Engineer: The target is 4a-hydroxytetrahydrobiopterin dehydratase from Bacteroidota: MAGNNRNHLWDHKETRLERTFVLPSFQASLDFVAAVGAIAEACNHHPFIAIDYRTVVLYSTTHDEGNVVTDLDHELAQKIDAAFAAVD

The starting antibody Fv, numbered sequentially along each chain, is: VH: QVQLQQPGAELVQPGTSVRLSCKASGYTFTRDIMHWVKQRPGQGLEWIGEIIPSVGAANYNEKFKTKATLTVDKSSSTAYMQLSSLTSEDSAVYYCTRFNSYGNKRAYWGQGTLVTVSA VL: DIQMTQSPASLSASVGETVTITCRASGNVRKYFAWYQQKQGKSPQLLVYNANKLADGVPSRFSGSESGTQYSLKINSLQPEDFGSYYCQHSLSTPPTFGSGTKLELK

A model of the two together, with the target as the first chain:
């Protein structure tokens, strides 16, 4: 059932998935990153996270597979998108 | 220590809805994902869905998308699952659980709520 | 979805015996794999995580192993408290799925 979960909101680079999020405030950015952290810990799969005021940039790749995009990255991205939709 | 408290049983009528509760204690409720699992007699375990308490976002098994609705109340550290349009196929034990994630040596399960849908 | 084919469905054994339960994943789930024990009337309890790591408090007579997409739970020298049901589970992707279970009964 994995085929119907491919995400159009993330940029699919050769070695990673990327998405930039814009939040209404710096505190909202911190709260969103806290939710991303909870997701990453539960999945035991962790994205690169950068916070620039109201902008959050996330990259996800599977390092153990040689820095390629796998189902782990797609699952993480889907959960992060759901978290963003609930916050925004 | 971590506890997930669930009511022991619910007796309900077909066609109605029921809301099951799972009260968490012993950890920071908003730091982890809560999962729900169904177990029918003679059947295995089925994952229903998960909810991220900090933001209230839920993800569902497609099989249960129209059956179950997951919510949380952060102020009481309680997760809820509503089951709608109940039929005999919904008679089961329902668990809330924090699954073991990679690197964690522990998993925590509620004691389960036995839902009986009587004809 | 990744399916978990667990065998045997039931198993009778005596205290002191060694038993092995197997589970085959329909896709590669690598280390995102766990074994649970469920005693009658109780919730499932984690035995093995990451395919081969023992959860806290689990006796060393339990061991998990993997070969390709096949996963095994071995119980050496069964004790009276080991009888009950056992389930495998993958957690690689949504939905996580469980094996159908193995009921381990006292002969």
């Amino acid at each position: 059932m994995a085929g119907n979960n491919r995400n159009h909101l993330w940029d699919h680079k050769e070695t990673r998935l990327e998405r930039t999020f814009v939040l209404p405030s710096f505190q909202a950015s911190l709260d969103f990153v806290a939710a991303v952290g909870a997701i990453a810990e539960a999945c035991n799969h962790h994205p690169f996270i950068a916070i620039d005021y109201r902008t959050v940039v996330l990259y996800s790749t599977t390092h153990d597979e040689g820095n390629v995009v796998t189902d782990l990255d797609h699952e993480l991205a889907q959960k992060i998108d759901a978290a963003f939709a609930a916050v925004d | 220590q971590v506890q997930l408290q669930q009511p022991g049983a619910e007796l309900v009528q077909p066609g109605t809805s029921v809301r099951l509760s799972c009260k968490a204690s012993g950890y920071t409720f908003t730091r982890d994902i809560m999962h729900w699992v169904k177990q029918r007699p003679g059947q295995g375990l089925e994952w229903i869905g998960e909810i991220i308490p900090s933001v209230g976002a839920a993800n569902y098994n497609e099989k249960f998308k129209t059956k179950a609705t997951l919510t949380v109340d952060k102020s009481s550290s309680t997760a809820y699952m509503q089951l709608s349009s109940l039929t005999s196929e919904d008679s089961a034990v329902y668990y809330c659980t924090r699954f073991n994630s990679y690197g964690n040596k522990r998993a925590y399960w509620g004691q389960g709520t036995l839902v009986t849908v009587s004809a | 979805d990744i399916q978990m084919t667990q065998s045997p469905a039931s198993l009778s054994a005596s205290v002191g015996e060694t038993v092995t339960i197997t589970c085959r994943a329909s896709g590669n789930v690598r280390k995102y794999f766990a074994w649970y024990q469920q005693k009658q009337g109780k919730s499932p309890q984690l035995l093995v995580y990451n395919a081969n790591k023992l959860a806290d408090g689990v006796p060393s007579r339990f061991s998990g192993s993997e070969s390709g997409t096949q996963y095994s739970l071995k119980i050496n020298s069964l004790q009276p408290e080991d009888f009950g049901s056992y389930y495998c589970q993958h957690s690689l992707s949504t939905p996580p799925t469980f094996g159908s279970g193995t009921k381990l009964e006292l002969k």

Analyst: Every structure and outcome here is a prediction, and none comes from a measurement.

Engineer: What does heavy-chain G103S do?

Analyst: Computed binding goes up sharply. Gly103, in CDR-H3, only grazes target Asn44, whereas serine hydrogen-bonds to the target's helical Glu41 through both side chain and backbone. Heavy-chain Ser101 and Tyr102 also engage Glu41, so the serine probably anchors the whole loop. This mutant becomes the parent sequence.

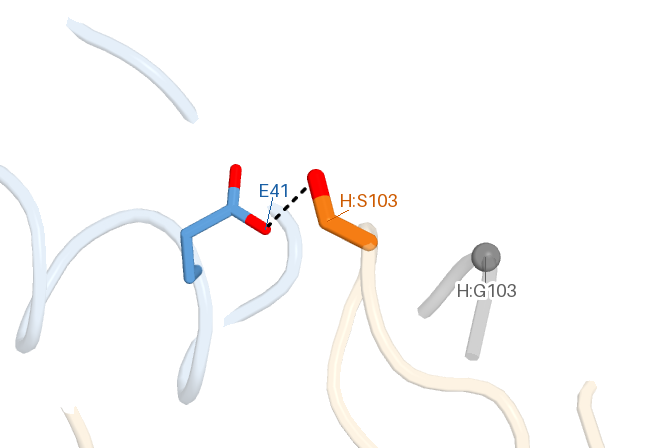
Heavy-chain G103S by target Glu41, with the old binder laid onto the new pose; old side chains are gray, new ones orange and target residues blue. Only one of the repeated predictions is pictured each time, with dashes for its possible hydrogen bonds; the discussion ignores those that don't recur across predictions.

Engineer: What about heavy-chain Y102R with light-chain N50Y+S93L?

Analyst: That is expected to hurt. Tyr102 has a backbone bond to target Glu41 and rests against Glu41, Asn44 and His46, but arginine finds no lasting contact, and neither does Tyr50. Leu93 gains packing on target Asp71, Leu72 and Glu75, while light-chain Arg30 loses its salt bridge to Glu65. No single mutation can be blamed, and the parent sequence stays.

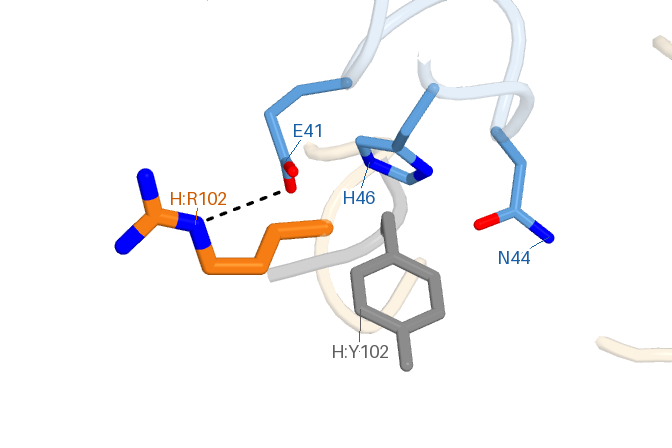
Heavy-chain Y102R with target Glu41, Asn44 and His46.

Engineer: And heavy-chain S54I, in CDR-H2?

Analyst: It is predicted to bind more weakly. Isoleucine turns a faint touch on target Ala35 into packing against Ala34 and Ala35, but heavy-chain Ser101 and Tyr102 let go of Glu41. The local gain seems to come at the expense of CDR-H3.

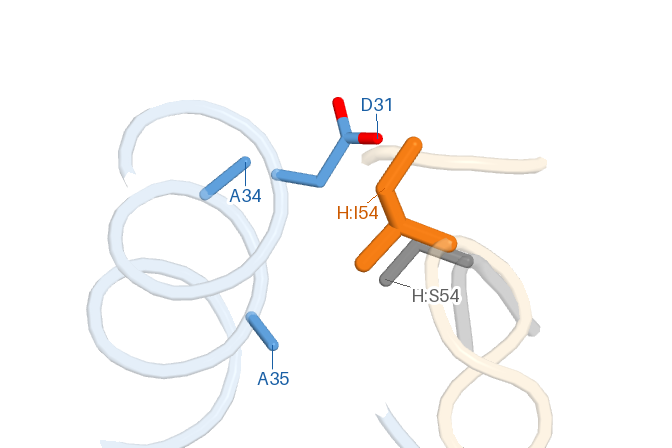
Heavy-chain S54I with target Asp31, Ala34 and Ala35.

Engineer: How does light-chain R30Y fare?

Analyst: Computed binding goes down steeply. The CDR-L1 salt bridge to Glu65, in a target loop, disappears, and tyrosine makes no stable contact in its place. The pose shifts, costing heavy-chain Ile33 and Val55 some packing. In this parent sequence, the charge pair may help hold the antibody in position.

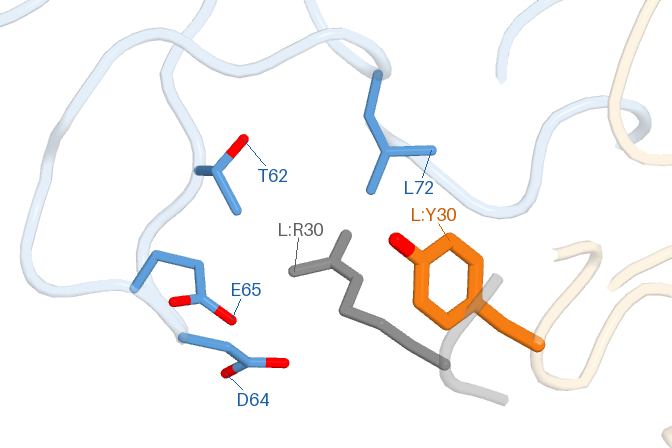
Light-chain R30Y with target Thr62, Asp64, Glu65 and Leu72.

Engineer: What happens with heavy-chain I33D?

Analyst: It is expected to hurt badly. Ile33, in CDR-H1, lies against Ala38 and Ala42 on a target helix. Aspartate instead forms a salt bridge with target Lys79, in a different pose. A charge is probably a poor substitute on this nonpolar patch.

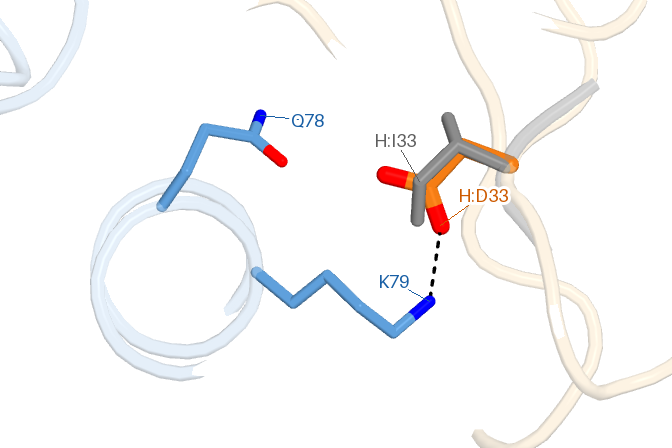
Heavy-chain I33D with target Gln78 and Lys79, the old binder laid onto the new pose.

Engineer: Take heavy-chain S101N+Y102S with light-chain N50R.

Analyst: This mutant is predicted to bind far more weakly. Ser102 keeps the backbone bond to target Glu41 and adds a side-chain one, but lacks the ring's packing on Asn44 and His46. Asn101 has only a loose touch on Glu41 where serine packed, and position 50 remains marginal. The extra hydrogen bonding does not rescue the combination.

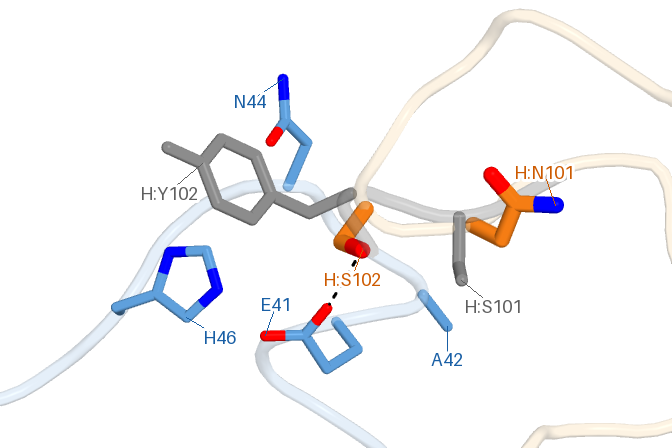
Heavy-chain S101N+Y102S with target Glu41, Ala42, Asn44 and His46.

Engineer: And heavy-chain S101R+Y102K with light-chain Y32T?

Analyst: Computed binding goes down. Arg101 gains a salt bridge to target Glu41, but Lys102 trades the backbone bond with Glu41 for one with Asn44. Thr32 gives up tyrosine's bond to the target Asn44 backbone and its packing on Asn44 and Leu72. Heavy-chain Val55 also leaves target Ala83 and Ala86. Together, the losses apparently outweigh the gains.

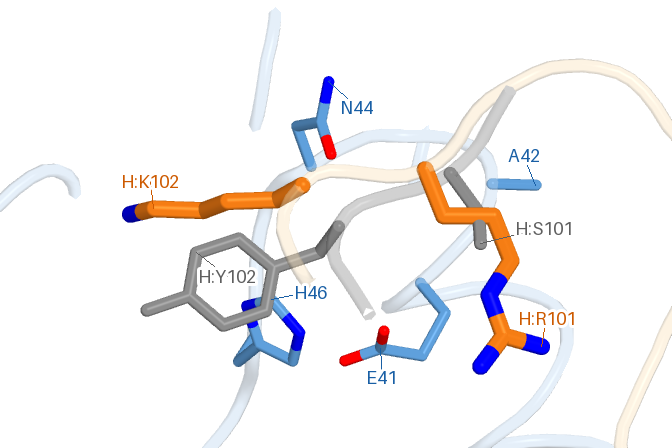
Heavy-chain S101R+Y102K with target Glu41, Ala42, Asn44 and His46.

Engineer: What does heavy-chain I33Y do?

Analyst: A large drop in binding is predicted. Tyrosine still meets target Ala42 and swaps Ala38 for Ile39. So small a change in contacts does not explain the result, though the ring may be too bulky against the helix.

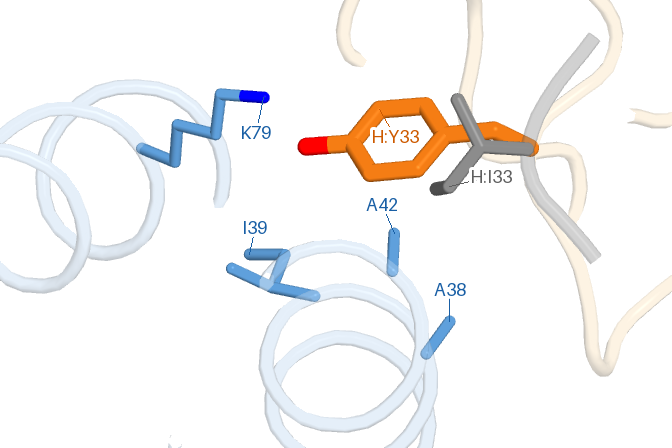
Heavy-chain I33Y with target Ala38, Ile39, Ala42 and Lys79.

Engineer: How about heavy-chain Y102H?

Analyst: Computed binding goes down a long way. Histidine keeps the backbone bond to target Glu41 and the packing on Asn44 and His46, and even hydrogen-bonds to Asn44. Only the packing on Glu41 goes, so the size of the loss remains largely unexplained.

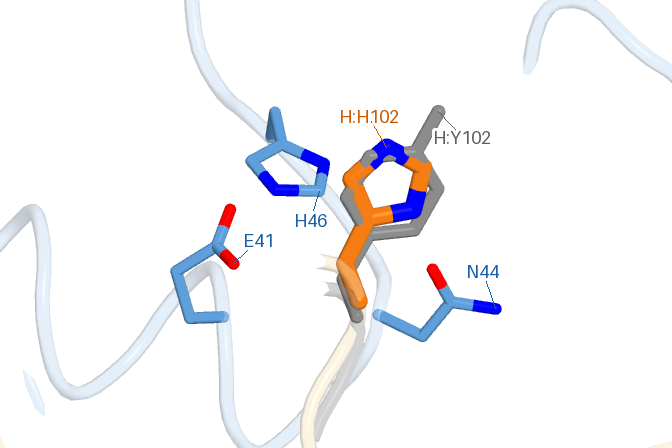
Heavy-chain Y102H with target Glu41, Asn44 and His46.

Engineer: What comes of heavy-chain S54H+V55Q+Y102F?

Analyst: It is expected to hurt greatly. No reliable pose emerges, so the new contacts cannot be read. In the parent sequence, Val55 sits on target Ala35, Ala83 and Ala86. Polar glutamine may suit that surface poorly, but the other mutations could also be responsible.

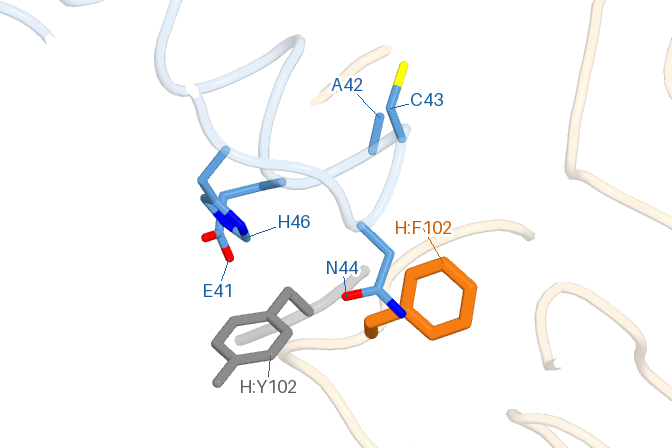
Heavy-chain Y102F, laid onto the parent sequence's pose, with target Glu41, Ala42, Cys43, Asn44 and His46.

Engineer: And heavy-chain S101R with light-chain Y32L+T94V?

Analyst: Much weaker binding is predicted, and the placement on the target is uncertain. Leucine cannot reproduce Tyr32's hydrogen bond to the target Asn44 backbone, and valine lacks the hydroxyl that Thr94, in CDR-L3, offers target Glu75. Either loss could matter, as could the bulk of Arg101.

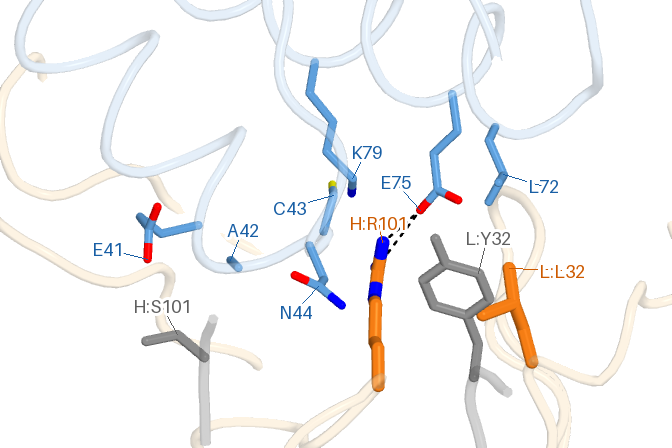
Light-chain Y32L and heavy-chain S101R with target Glu41, Ala42, Cys43, Asn44, Leu72, Glu75 and Lys79.

Engineer: What about heavy-chain Y102A with light-chain R30Y+Y32R?

Analyst: Computed binding goes up, and this becomes the parent sequence. Arg32 hydrogen-bonds to the target backbone at Cys43 as well as Asn44, where a helix ends and carbonyls can welcome a positive donor. Tyr30 gives up the Glu65 salt bridge but lies against target Thr70 and Leu72. Ala102 loses target His46 while keeping the backbone bond to Glu41.

R30Y alone is predicted to hurt badly, so its effect seems to depend on the accompanying mutations. The credit belongs to the set.

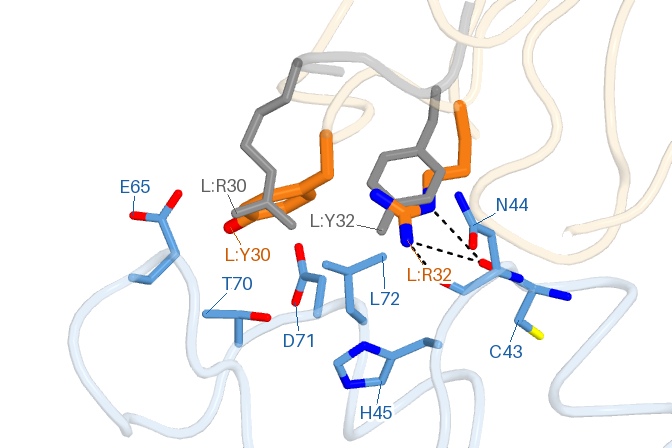
Light-chain R30Y+Y32R with target Cys43, Asn44, His45, Glu65, Thr70, Asp71 and Leu72.

Engineer: How does heavy-chain S103D compare?

Analyst: It is predicted to bind more weakly. Serine's hydrogen bonds to target Glu41 vanish, aspartate finds no steady partner, and heavy-chain Ser101 loses Glu41 too. Aspartate cannot donate a side-chain hydrogen bond and probably repels the glutamate.

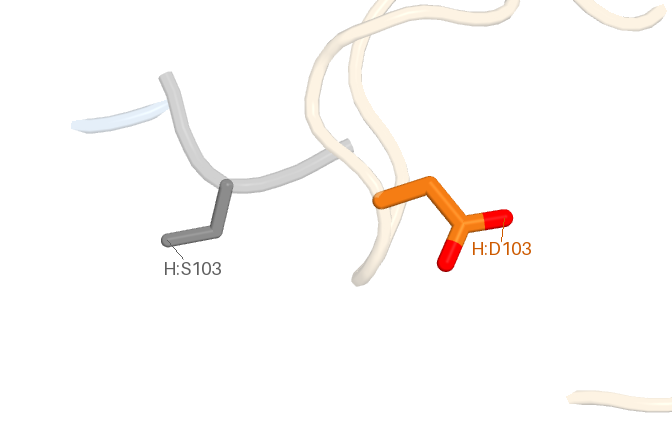
Heavy-chain S103D, with the old binder laid onto the new pose and no target residue close enough to draw.

Engineer: And heavy-chain I52V?

Analyst: That is expected to help, and it joins the parent sequence. The shorter CDR-H2 side chain keeps target Ile39 and releases Ala35. Light-chain Leu92 picks up target Asp71, while light-chain Ser93 leaves Glu75. The contacts offer no clear reason for the gain, though valine may fit more easily.

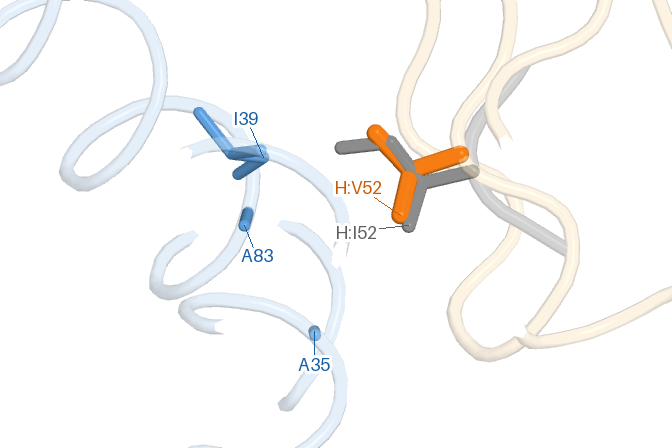
Heavy-chain I52V with target Ala35, Ile39 and Ala83.

Engineer: What does light-chain Y30D do?

Analyst: Computed binding goes down. The ring now covers target Glu65, Thr70 and Leu72, whereas aspartate only brushes Leu72. Light-chain Arg32 also loses its packing on target Asn44. A short, negative side chain likely suits this acidic region poorly.

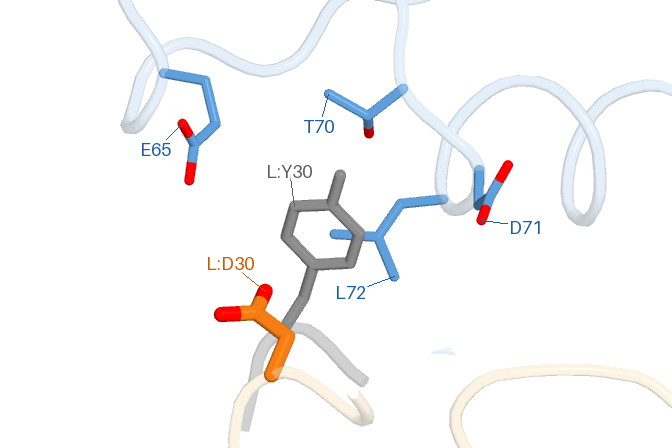
Light-chain Y30D with target Glu65, Thr70, Asp71 and Leu72.

Engineer: What about light-chain P96A?

Analyst: Predicted binding is essentially unchanged, and the parent sequence stays. Neither proline nor alanine makes lasting contact with the target. Nearby in CDR-L3, Thr94 loses its hydrogen bonds to target Glu75 while Ser93 gains packing there, which may even out.

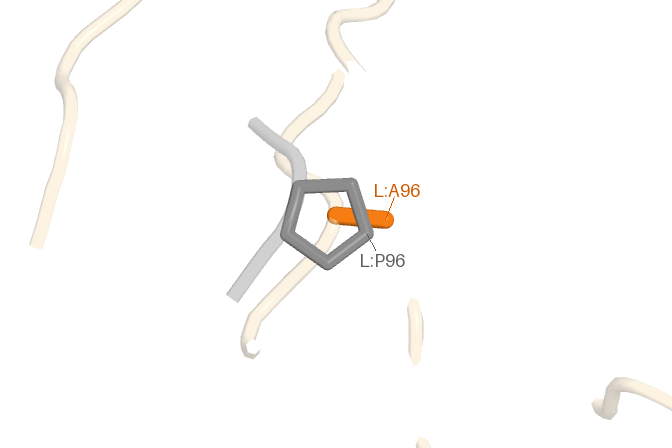
Light-chain P96A, with no target residue close enough to draw.

Engineer: And light-chain L92F?

Analyst: It is expected to hurt. Phenylalanine keeps leucine's contacts with target Asp71 and Leu72 and adds Glu75. However, light-chain Tyr30 loses Glu65 and Thr70, and light-chain Thr94 loses its backbone bond to Glu75. The larger ring may crowd its neighbors.

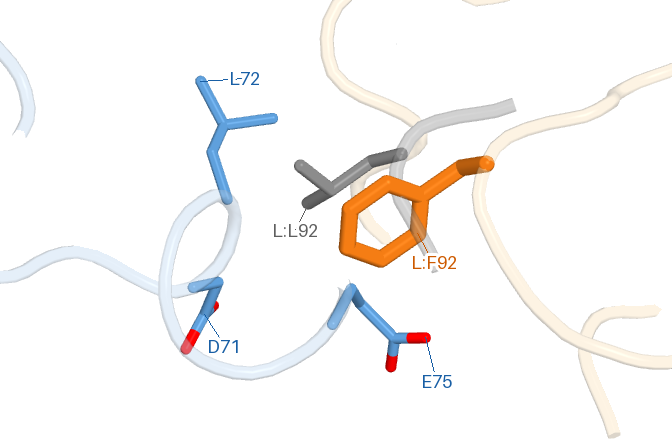
Light-chain L92F with target Asp71, Leu72 and Glu75.

Engineer: Which sequence is best overall?

Analyst: The one with heavy-chain I52V+Y102A+G103S and light-chain R30Y+Y32R. It is predicted to bind far more tightly than the start, with a confidently modelled interface: VH: QVQLQQPGAELVQPGTSVRLSCKASGYTFTRDIMHWVKQRPGQGLEWIGEIVPSVGAANYNEKFKTKATLTVDKSSSTAYMQLSSLTSEDSAVYYCTRFNSASNKRAYWGQGTLVTVSA VL: DIQMTQSPASLSASVGETVTITCRASGNVYKRFAWYQQKQGKSPQLLVYNANKLADGVPSRFSGSESGTQYSLKINSLQPEDFGSYYCQHSLSTPPTFGSGTKLELK

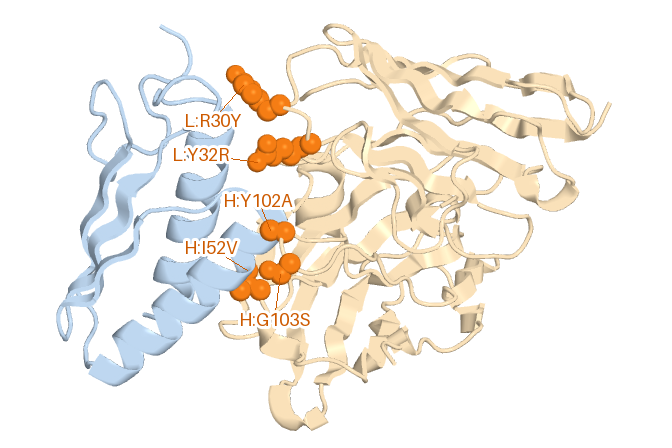
The whole final complex, with the target pale blue, the binder pale orange and side chains that differ from the start as orange spheres.

Engineer: What does this target want from a binder?

Analyst: The predictions favor compact nonpolar side chains against its helices: heavy-chain Ile33 on Ala38, Ile39 and Ala42, Val52 on Ile39, and Val55 on Ala35, Ala83, Ala86 and Val87. Heavy-chain Glu50 pairs with target Lys79 alongside them.

At target Glu41, they favor a small hydrogen-bond donor, heavy-chain Ser103, supported by Ser101 and the backbone of residue 102. Alanine serves at 102 in combination with light-chain Arg32, which reaches the target backbone at Cys43 and Asn44, and light-chain Tyr30, which covers Glu65, Thr70 and Leu72. Light-chain Leu92 on target Asp71 and Leu72, and Thr94 bonding to Glu75, complete that side.

They disfavor aspartate at heavy-chain 33 or 103 and light-chain 30, histidine at heavy-chain 102, R30Y on its own, and the bulkier residues tried at heavy-chain 33 and 54 and light-chain 92. An added contact or salt bridge is seldom expected to help when the surrounding loops lose their hold.